Scientist: The target is the organomercurial lyase MerB from Staphylococcus aureus.

Target sequence: MCIRGRGWLFRPLLKMLAEGDPVPVEDIAAETGKPVEEVKQVLQTLPSVELDEQGRVVGYGLTLVPTPHRFEVDGKQLYAWCALDTLMFPALIGRTVHIASPCHGTGKSVRLTVEPDRVVSVEPSTAVVSIVTPDEMASVRSAFCN

Starting minibinder sequence: QPLPPPRRYVIIIKTDPEASAAMLRLLRRLSGYPRERINKLAEPPDDPDTVVYAFEGGRWRGRRVIGPGVVLVFEISEAELLRIIRRALSQ

The predicted pose of the binder on its target:
């Protein structure tokens, strides 16, 4: 995920998505203590939020919609929009996660187990996190984290 | 000649508790910034456009190839590393 969420919305939404089901706006409102209309308005301002045909949230950084970045929690197969999200989300949801994400250059799978405050295992042991500067790419910019 | 700014910052993923925690702490302080490219989990590249960072022996270290057979190696504080990456990611 390449965007900053609202402080009162993002973590509760991730926790609800981590349960593996689409999240109704009403459940978000109940959990956050915000009026349903305020939640709807905020969701409309979020770039790339993923909704189903019933208007339930199916993805925002953490997603039910398949991507190459596999994110398994409590035996439930979820996905992330980008590799960095897979490393950041375990702390936000307070859960241990099994991650499988392709190496961009080779296509080979990188596998991790991540606890909220540590990376427990990584294969291959040479795996890295790569961050590319947007200012360096301003003249040739062409891609998002999805 | 001054070195051009790097285009890519790579952080080695380690599993010892101190280095792992330092990496995750750094990444948490970067979350919420827009990024144009997928942050891929990949092996370290060996080119002059890339700086490779690792937490070793209680501190951050960086390395960058700057010429044929010449590698710059340096120590950096977490605060300065964060400042560099945030500046690189800001609009």
């Amino acid at each position: 995920m390449c965007i900053r969420g609202r402080g009162w919305l993002f973590r509760p939404l991730l926790k609800m998505l981590a349960e593996g089901d689409p999240v109704p706006v009403e459940d978000i409102a109940a959990e956050t203590g915000k009026p349903v209309e305020e939640v709807k308005q905020v969701l409309q301002t979020l770039p790339s939020v993923e909704l189903d045909e019933q208007g339930r949230v199916v993805g925002y950084g953490l997603t039910l919609v398949p991507t190459p970045h596999r994110f398994e929690v409590d035996g439930k197969q979820l996905y992330a929009w980008c590799a960095l999200d897979t490393l950041m989300f375990p702390a936000l949801i307070g859960r241990t996660v099994h991650i499988a994400s392709p190496c961009h250059g080779t296509g080979k799978s990188v596998r991790l187990t991540v606890e909220p405050d540590r990376v427990v295992s990584v294969e291959p042991s040479t795996a890295v996190v790569s961050i590319v500067t947007p200012d360096e790419m301003a003249s040739v910019r062409s891609a998002f984290c999805n | 000649q001054p070195l051009p700014p790097p285009r890519r910052y790579v952080i080695i993923i380690k599993t010892d508790p101190e280095a792992s925690a330092a990496m995750l702490r750094l990444l948490r302080r970067l979350s919420g910034y827009p990024r144009e490219r997928i942050n891929k989990l990949a092996e370290p590249p060996d080119d002059p456009d890339t700086v490779v960072y690792a937490f070793e022996g209680g501190r951050w270290r960086g390395r960058r190839v700057i010429g044929p057979g010449v590698v710059l190696v340096f120590e950096i504080s977490e605060a300065e590393l964060l400042r560099i990456i945030r500046r690189a990611l800001s609009q």

Colleague: All the structures and binding effects here are predictions from computer models of the interface, not measurements.

Scientist: What does L24I+L89Q do to the starting binder?

Colleague: Predicted affinity falls sharply. Originally, L24 in the binder's first helix rests against the target's L87, D117, R118 and V119, while L89 in the second helix covers the target's I131. The mutant has no reliably modelled binding position. Isoleucine branches near the backbone and suits helices less well, and glutamine puts a polar group against a hydrophobic partner, so either could be responsible. The starting design remains the running best.

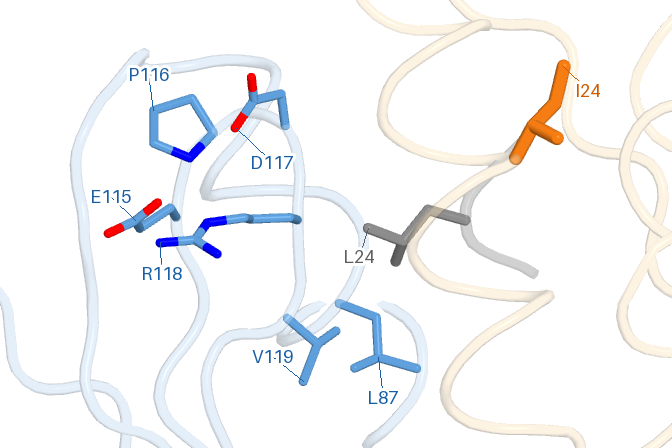
L24I is shown near target L87, D117, R118 and V119, with the old side chain gray, the new one orange and target residues blue. Here and below, any dashes link polar atoms that lie close in one sampled model; the text counts only contacts that most of the models share.

Scientist: And V10A+L72V?

Colleague: Predicted affinity rises, making this the running best. In the binder's first strand, V10 touches the target's V128 and S130, whereas alanine reaches only V128. Position 72 has no lasting target contact with either side chain. Elsewhere, binder P17 meets target R118, K40 hydrogen-bonds to target S101, and Q91 meets target P134. Smaller side chains may let the binder settle differently, but neither replacement can be credited alone. Both carry forward.

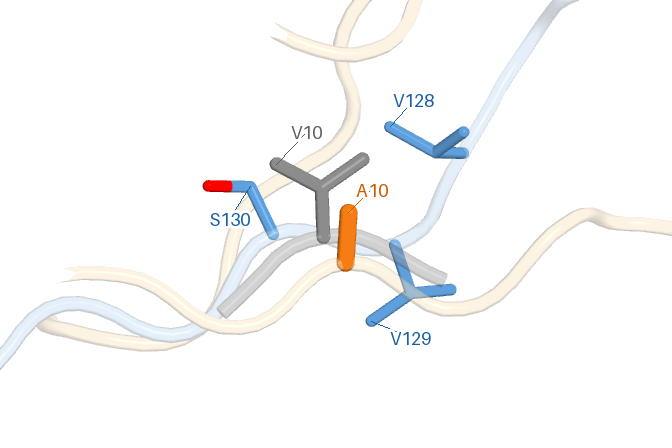
V10A is shown beside target V128, V129 and S130.

Scientist: What happens with S31A?

Colleague: Predicted affinity is about the same. This loop serine only grazes the target's M1 and L84, and alanine makes no persistent contact. Its hydroxyl seems to contribute little here. The running best keeps serine.

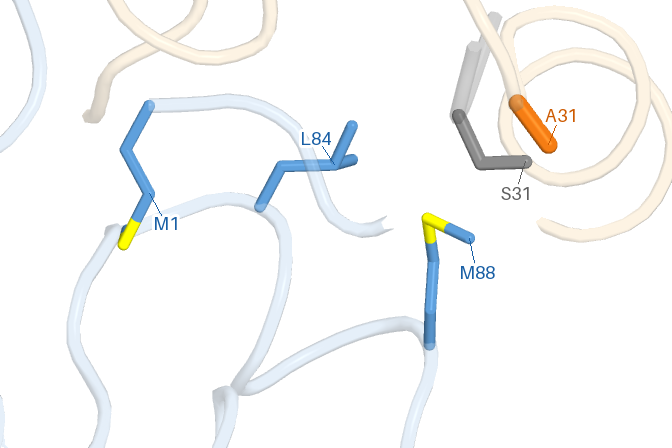
S31A is shown with target M1, L84 and M88.

Scientist: How does S20Q fare?

Colleague: Predicted affinity falls, so it is dropped. S20, in the first helix, touches the target's R118 and hydrogen-bonds to the backbone of V119. Glutamine keeps both interactions and adds packing against V119. However, binder T15 loses its backbone hydrogen bond to target R118 and its contact with V120, and binder P17 leaves R118. The longer side chain probably nudges its neighbors away from the target.

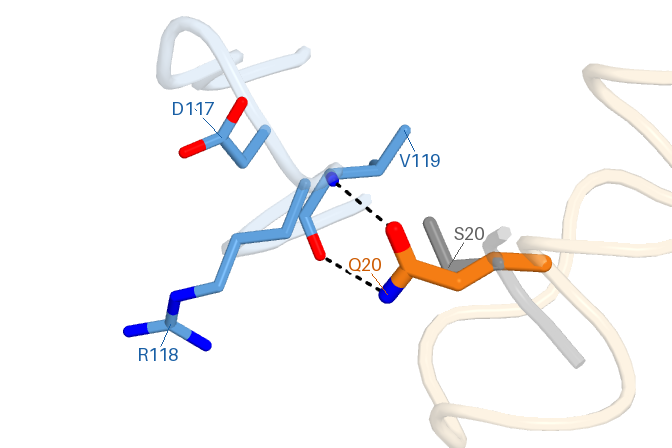
S20Q is shown beside target D117, R118 and V119.

Scientist: What about R29H+R37G?

Colleague: There is little change in predicted affinity. Position 29, in the first helix, has no regular target contact before or after. R37, in a loop, makes a backbone hydrogen bond with the target's V132 and lies against V132 and P134, while glycine merely brushes S130. Binder K40 also loses its bond to target S101, and A42 leaves target P124. The contacts don't explain why these losses cost so little. Neither replacement is kept.

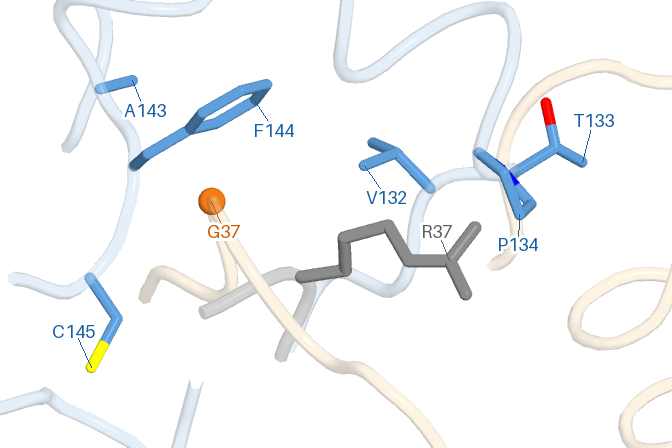
R37G is shown near target V132, T133 and P134.

Scientist: Next is G32N+L41F.

Colleague: That pair makes predicted affinity fall. Loop position 32 skims the target's R4 as glycine, and M1 and R4 as asparagine. L41, in the second strand, pairs its backbone with target V128 and touches V128 and S130. Phenylalanine instead pairs with target H104 and enters a pocket lined by A83, L87, S101, V110, L112 and V129. Binder N39 loses its backbone bond to target S130, and L27 and R37 lose packing too.

The ring suits that mostly hydrophobic pocket, but reaching it may pull the strand out of alignment. Losing the flexibility of glycine could also matter. The running best stands.

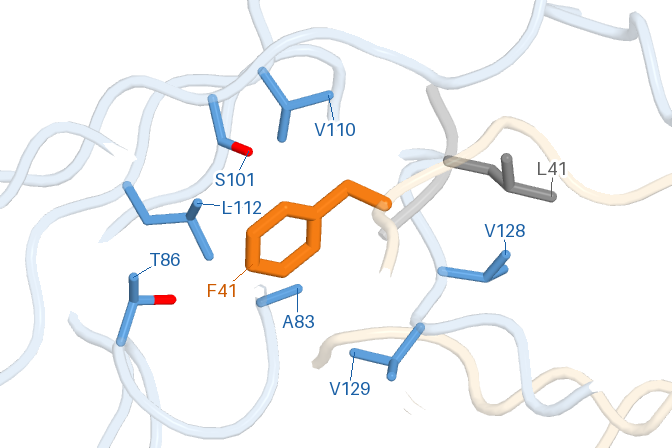
L41F is shown among target A83, S101, V110, L112, V128 and V129.

Scientist: What comes of P4L+M23I?

Colleague: Predicted affinity falls, and both are discarded. Position 4, near the binder's N-terminus, holds no contact with the target as proline or leucine. M23, in the first helix, lightly touches target V119 and V129, and isoleucine loses that touch. Such small differences hardly explain the result, so the cause may lie in the binder's own fold.

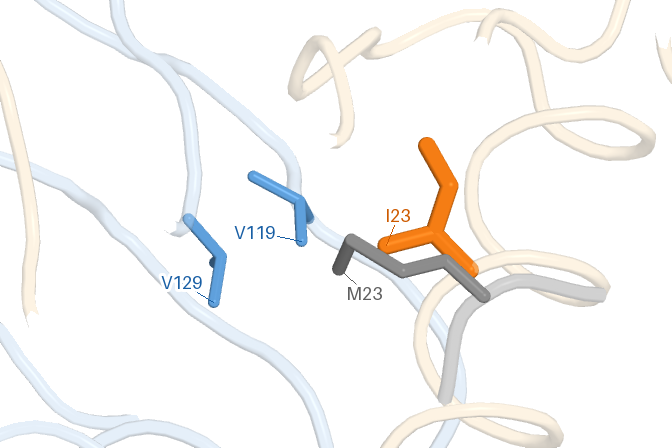
M23I is shown near target V119 and V129.

Scientist: And I13E?

Colleague: It brings a large fall in predicted affinity. I13, just past the first strand, nestles among the target's L112, V119, V122, A127, V128 and V129, and its backbone hydrogen-bonds with A127. With glutamate, no trustworthy complex emerges. Burying a charge among hydrophobic side chains strips away its water without supplying a partner, which is the likely problem. Isoleucine stays.

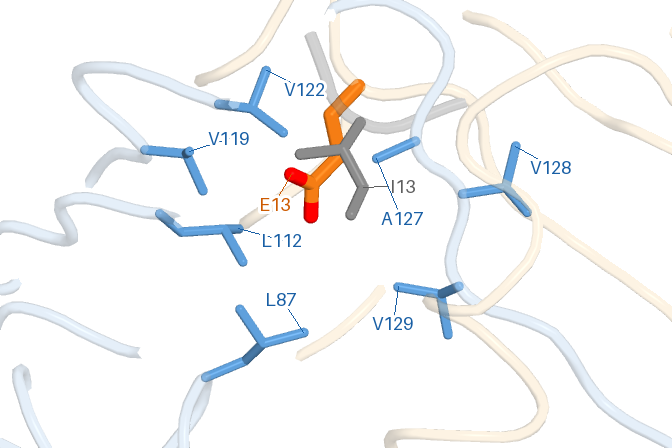
I13E, laid onto the earlier design's pose, is shown among target L112, V119, V122, A127, V128 and V129.

Scientist: What does P44N do?

Colleague: Predicted affinity falls. P44, in the loop after the second strand, sits against the target's T126 and V128, and asparagine keeps hold of neither. The binder shifts, with S20 gaining contact with target V119 and L24 with L87, while I13 leaves target V129, P17 leaves R118 and R37 loses its packing on V132. Proline probably provides both a nonpolar surface and a stiff loop that positions the binder. The running best retains it.

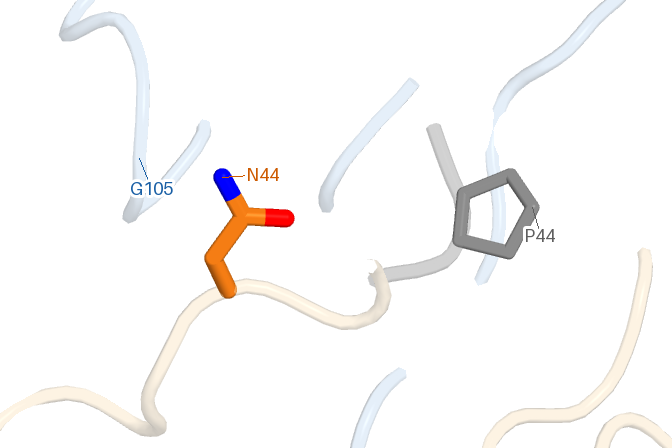
P44N is shown near target G105, with the old binder laid onto the new pose.

Scientist: How about I12P?

Colleague: Predicted affinity holds steady. Both residues make only glancing contact with the target's A127 and V128, and binder R7 picks up contact with target E136. Proline often disrupts strands because it lacks a backbone NH, but the end of this first strand apparently accommodates it. It is not carried forward.

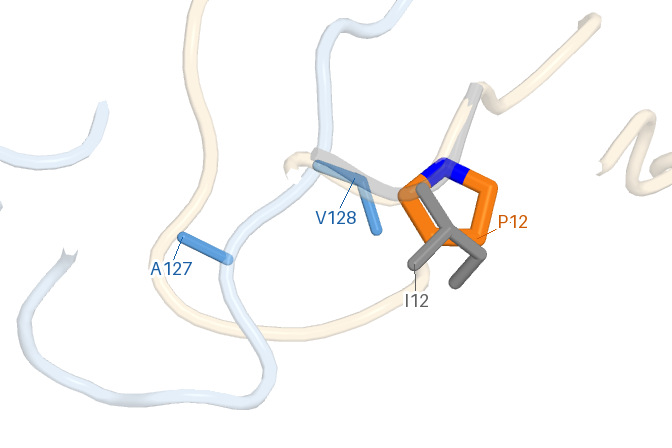
I12P is shown beside target A127 and V128.

Scientist: What about L24H?

Colleague: It leaves predicted affinity roughly level. In the running best, this helix leucine lies against the target's D117 and R118. Histidine instead touches M88 and hydrogen-bonds to the backbone of L87, while binder R8 gains a bond to target S130. The site offers both polar and nonpolar partners, so one set of contacts may substitute for another. Leucine remains.

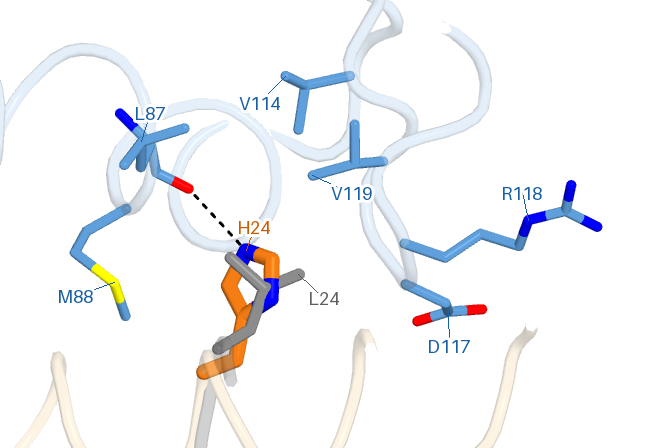
L24H is shown with target L87, M88, D117 and R118.

Scientist: And K40Y?

Colleague: Predicted affinity rises. K40, in the second strand, touches the target's A83 and hydrogen-bonds to T86 and S101. Tyrosine keeps a bond to T86, packs against A83, L87, S101, V110 and L112, and makes a backbone hydrogen bond with H104. Binder R7, L24 and S31 gain contact with target E136, L87 and M88 respectively, though A42 leaves target P124.

An aromatic ring plausibly fills this largely hydrophobic pocket better than a charged, flexible lysine. It is the pocket F41 entered, but position 40 already points toward it, so the strand can apparently stay aligned. K40Y joins V10A+L72V in the running best.

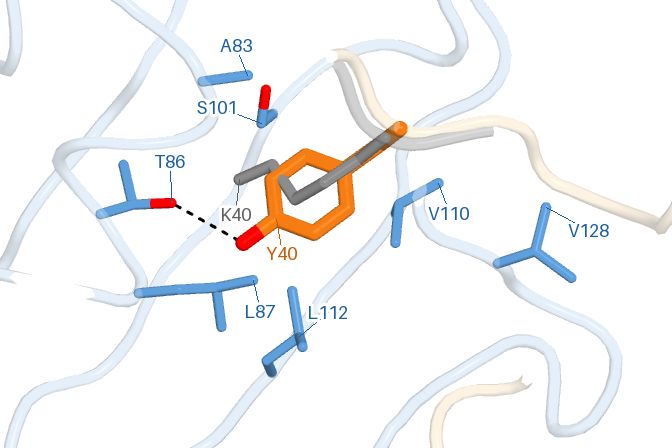
K40Y is shown among target A83, T86, L87, S101, V110 and L112.

Scientist: What does R35H do on that background?

Colleague: Predicted affinity hardly moves. This loop arginine touches the target's C82 and forms a salt bridge with D85. Histidine keeps C82, hydrogen-bonds to D85 and adds packing on L84 and M88, while binder E36 bonds to the backbone of target M1. Those gains may offset the lost charge pair. The running best keeps arginine.

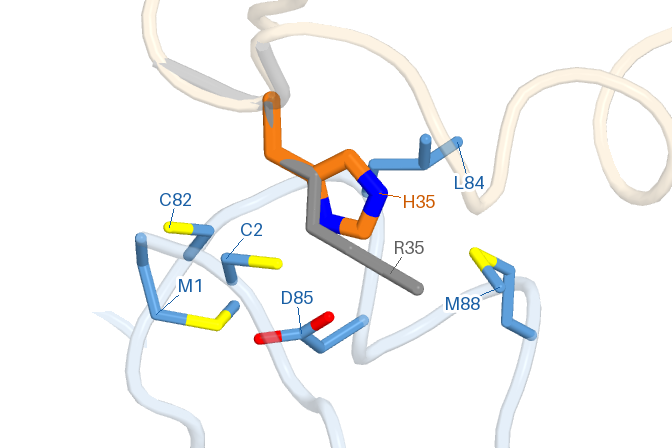
R35H is shown with target C82, L84, D85 and M88.

Scientist: Now R8F+Y40F?

Colleague: Predicted affinity is essentially unchanged. In the first strand, R8 touches the target's V132 and forms a salt bridge with E136, whereas phenylalanine simply packs against both. F40 loses tyrosine's bond to target T86, but keeps the pocket contacts and the H104 backbone bond, and also reaches V129. This suggests the ring matters more than its hydroxyl, although the two replacements could mask each other. Neither is adopted.

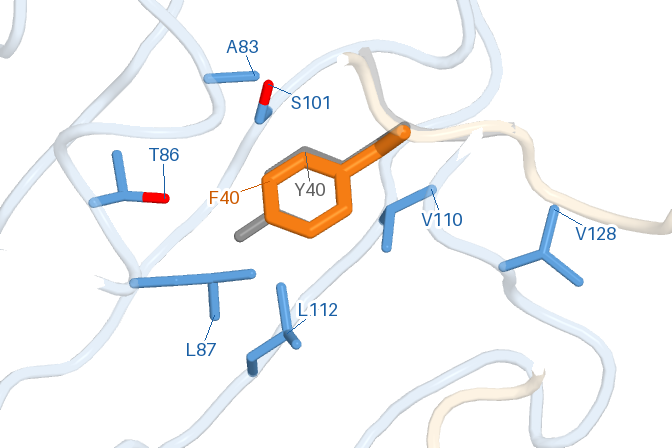
Y40F is shown among target A83, T86, L87, S101, V110 and L112.

Scientist: How does R7Y+R37S turn out?

Colleague: Predicted affinity stays about where it was. At loop position 7, tyrosine preserves arginine's backbone pairing with the target's T133 and its contact with E136. S37 gives up packing on target V132, P134 and M137, but keeps the backbone pairing with V132 and adds a side-chain bond to that backbone. Binder R8 trades its salt bridge for a bond to target S130. Backbone bonds may explain the tolerance, since many side chains can support them. Both arginines stay.

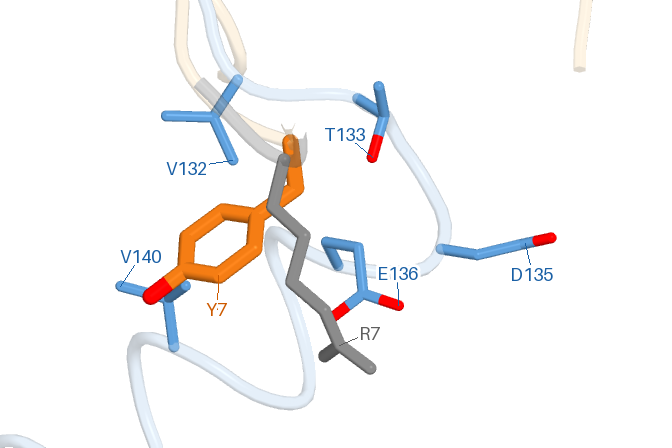
R7Y is shown near target V132, T133 and E136.

Scientist: What about I85V?

Colleague: It makes no real difference to predicted affinity. From the second helix, either residue rests on the target's I131. Valine is one carbon smaller but still hydrophobic, which seems sufficient. The running best is unchanged.

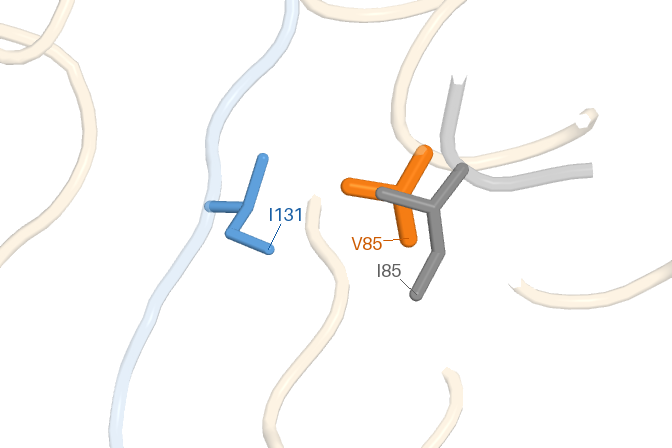
I85V is shown beside target I131.

Scientist: And S20A+A42G?

Colleague: Predicted affinity remains similar. A20 loses serine's contact with the target's R118 and its bond to the V119 backbone, packing against V119 instead. In the loop, G42 loses alanine's contact with target C103 but retains the backbone bonds to T126 and A127. Binder T15 and P17 let go of target R118, while L27 gains M88 and R35 gains I3.

Beside S20Q, this suggests that small size matters more than a hydroxyl at position 20. However, similar R118 losses occur in both mutants, so they cannot fully explain glutamine's result. The pair is not kept.

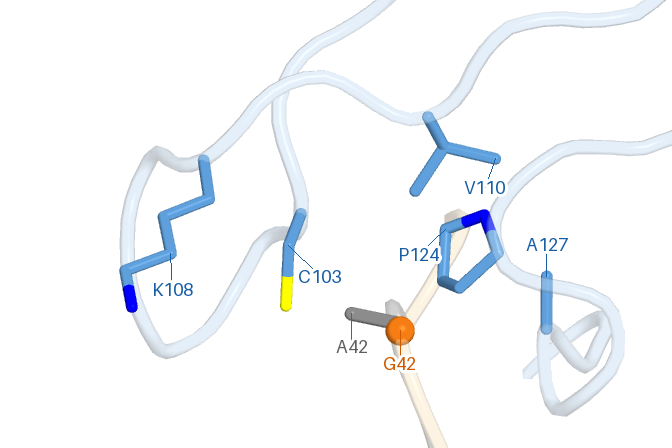
A42G is shown near target C103, P124 and A127.

Scientist: What does L41I do?

Colleague: Predicted affinity is much the same. Both side chains touch the target's C103, H104, V128 and S130, with the backbone paired to V128. Isoleucine matches leucine's size and suits a strand, which probably preserves the fit. Leucine stays in the running best.

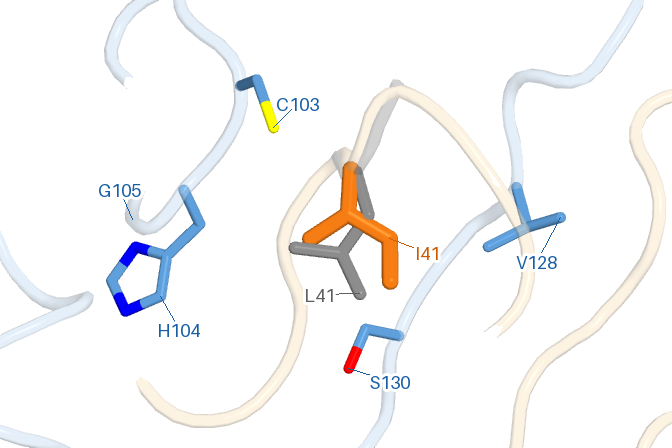
L41I is shown with target C103, H104, V128 and S130.

Scientist: And I11Y+L24Y?

Colleague: No clear change appears in predicted affinity. Y11, in the first strand, keeps isoleucine's backbone bond with the target's V129 and its packing on I131. Y24 retains target L87, D117 and R118, trades V119 for M88 and, like histidine, bonds to the L87 backbone. A salt bridge from binder R7 to target D135 appears as the one from R8 to E136 disappears. Both sites seem to have room for a ring without clear benefit, so neither replacement is kept.

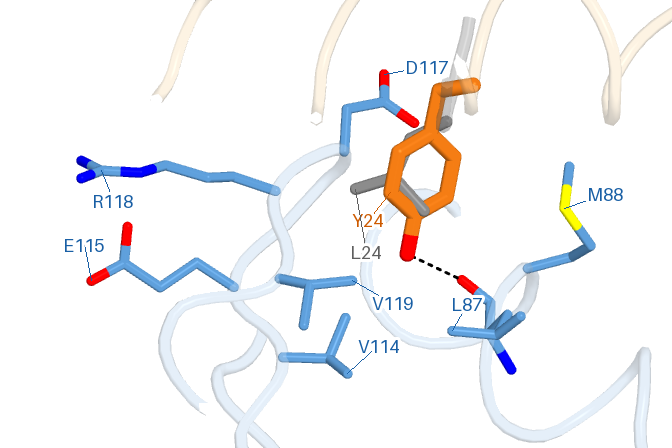
L24Y is shown with target L87, M88, D117, R118 and V119.

Scientist: Which design is best overall?

Colleague: The one carrying V10A+L72V+K40Y. Its predicted affinity is far above that of the starting design, and its interface is modelled with confidence.

Final sequence: QPLPPPRRYAIIIKTDPEASAAMLRLLRRLSGYPRERINYLAEPPDDPDTVVYAFEGGRWRGRRVIGPGVVVVFEISEAELLRIIRRALSQ

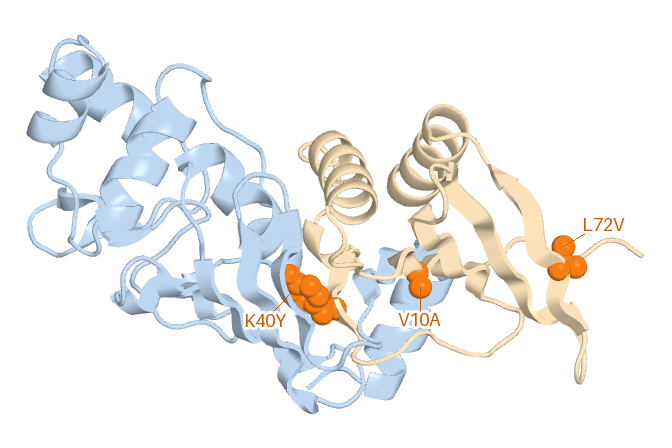
The final complex is shown with the target pale blue, the binder pale orange and the side chains that differ from the start as orange spheres.

Scientist: What does this target want from a binder?

Colleague: The predictions favor backbone pairing along the target's A127 to T133, supplied by binder positions 7, 9, 11 and 13 and by 37, 39, 41 and 42, together with well-placed hydrophobic side chains. Position 13 needs a nonpolar residue such as isoleucine for the patch around target L112, V119 and V129. Position 40 does best with an aromatic ring in the pocket of target A83, L87, V110 and L112, with leucine or isoleucine beside it at 41.

They also favor a small residue at 20, proline at 44, and hydrophobic cover for target I131 from positions 11, 85 and 89. Alanine at 10 and valine at 72 are supported only as a pair. Position 24 accepts histidine or tyrosine, and the arginines at 7, 8, 35 and 37 appear replaceable.

The changes to avoid, by these predictions, are a buried charge at 13, a long side chain like glutamine at 20 and asparagine in place of proline at 44. The same goes for L24I+L89Q, G32N+L41F and P4L+M23I, though the responsible replacement in each pair remains uncertain.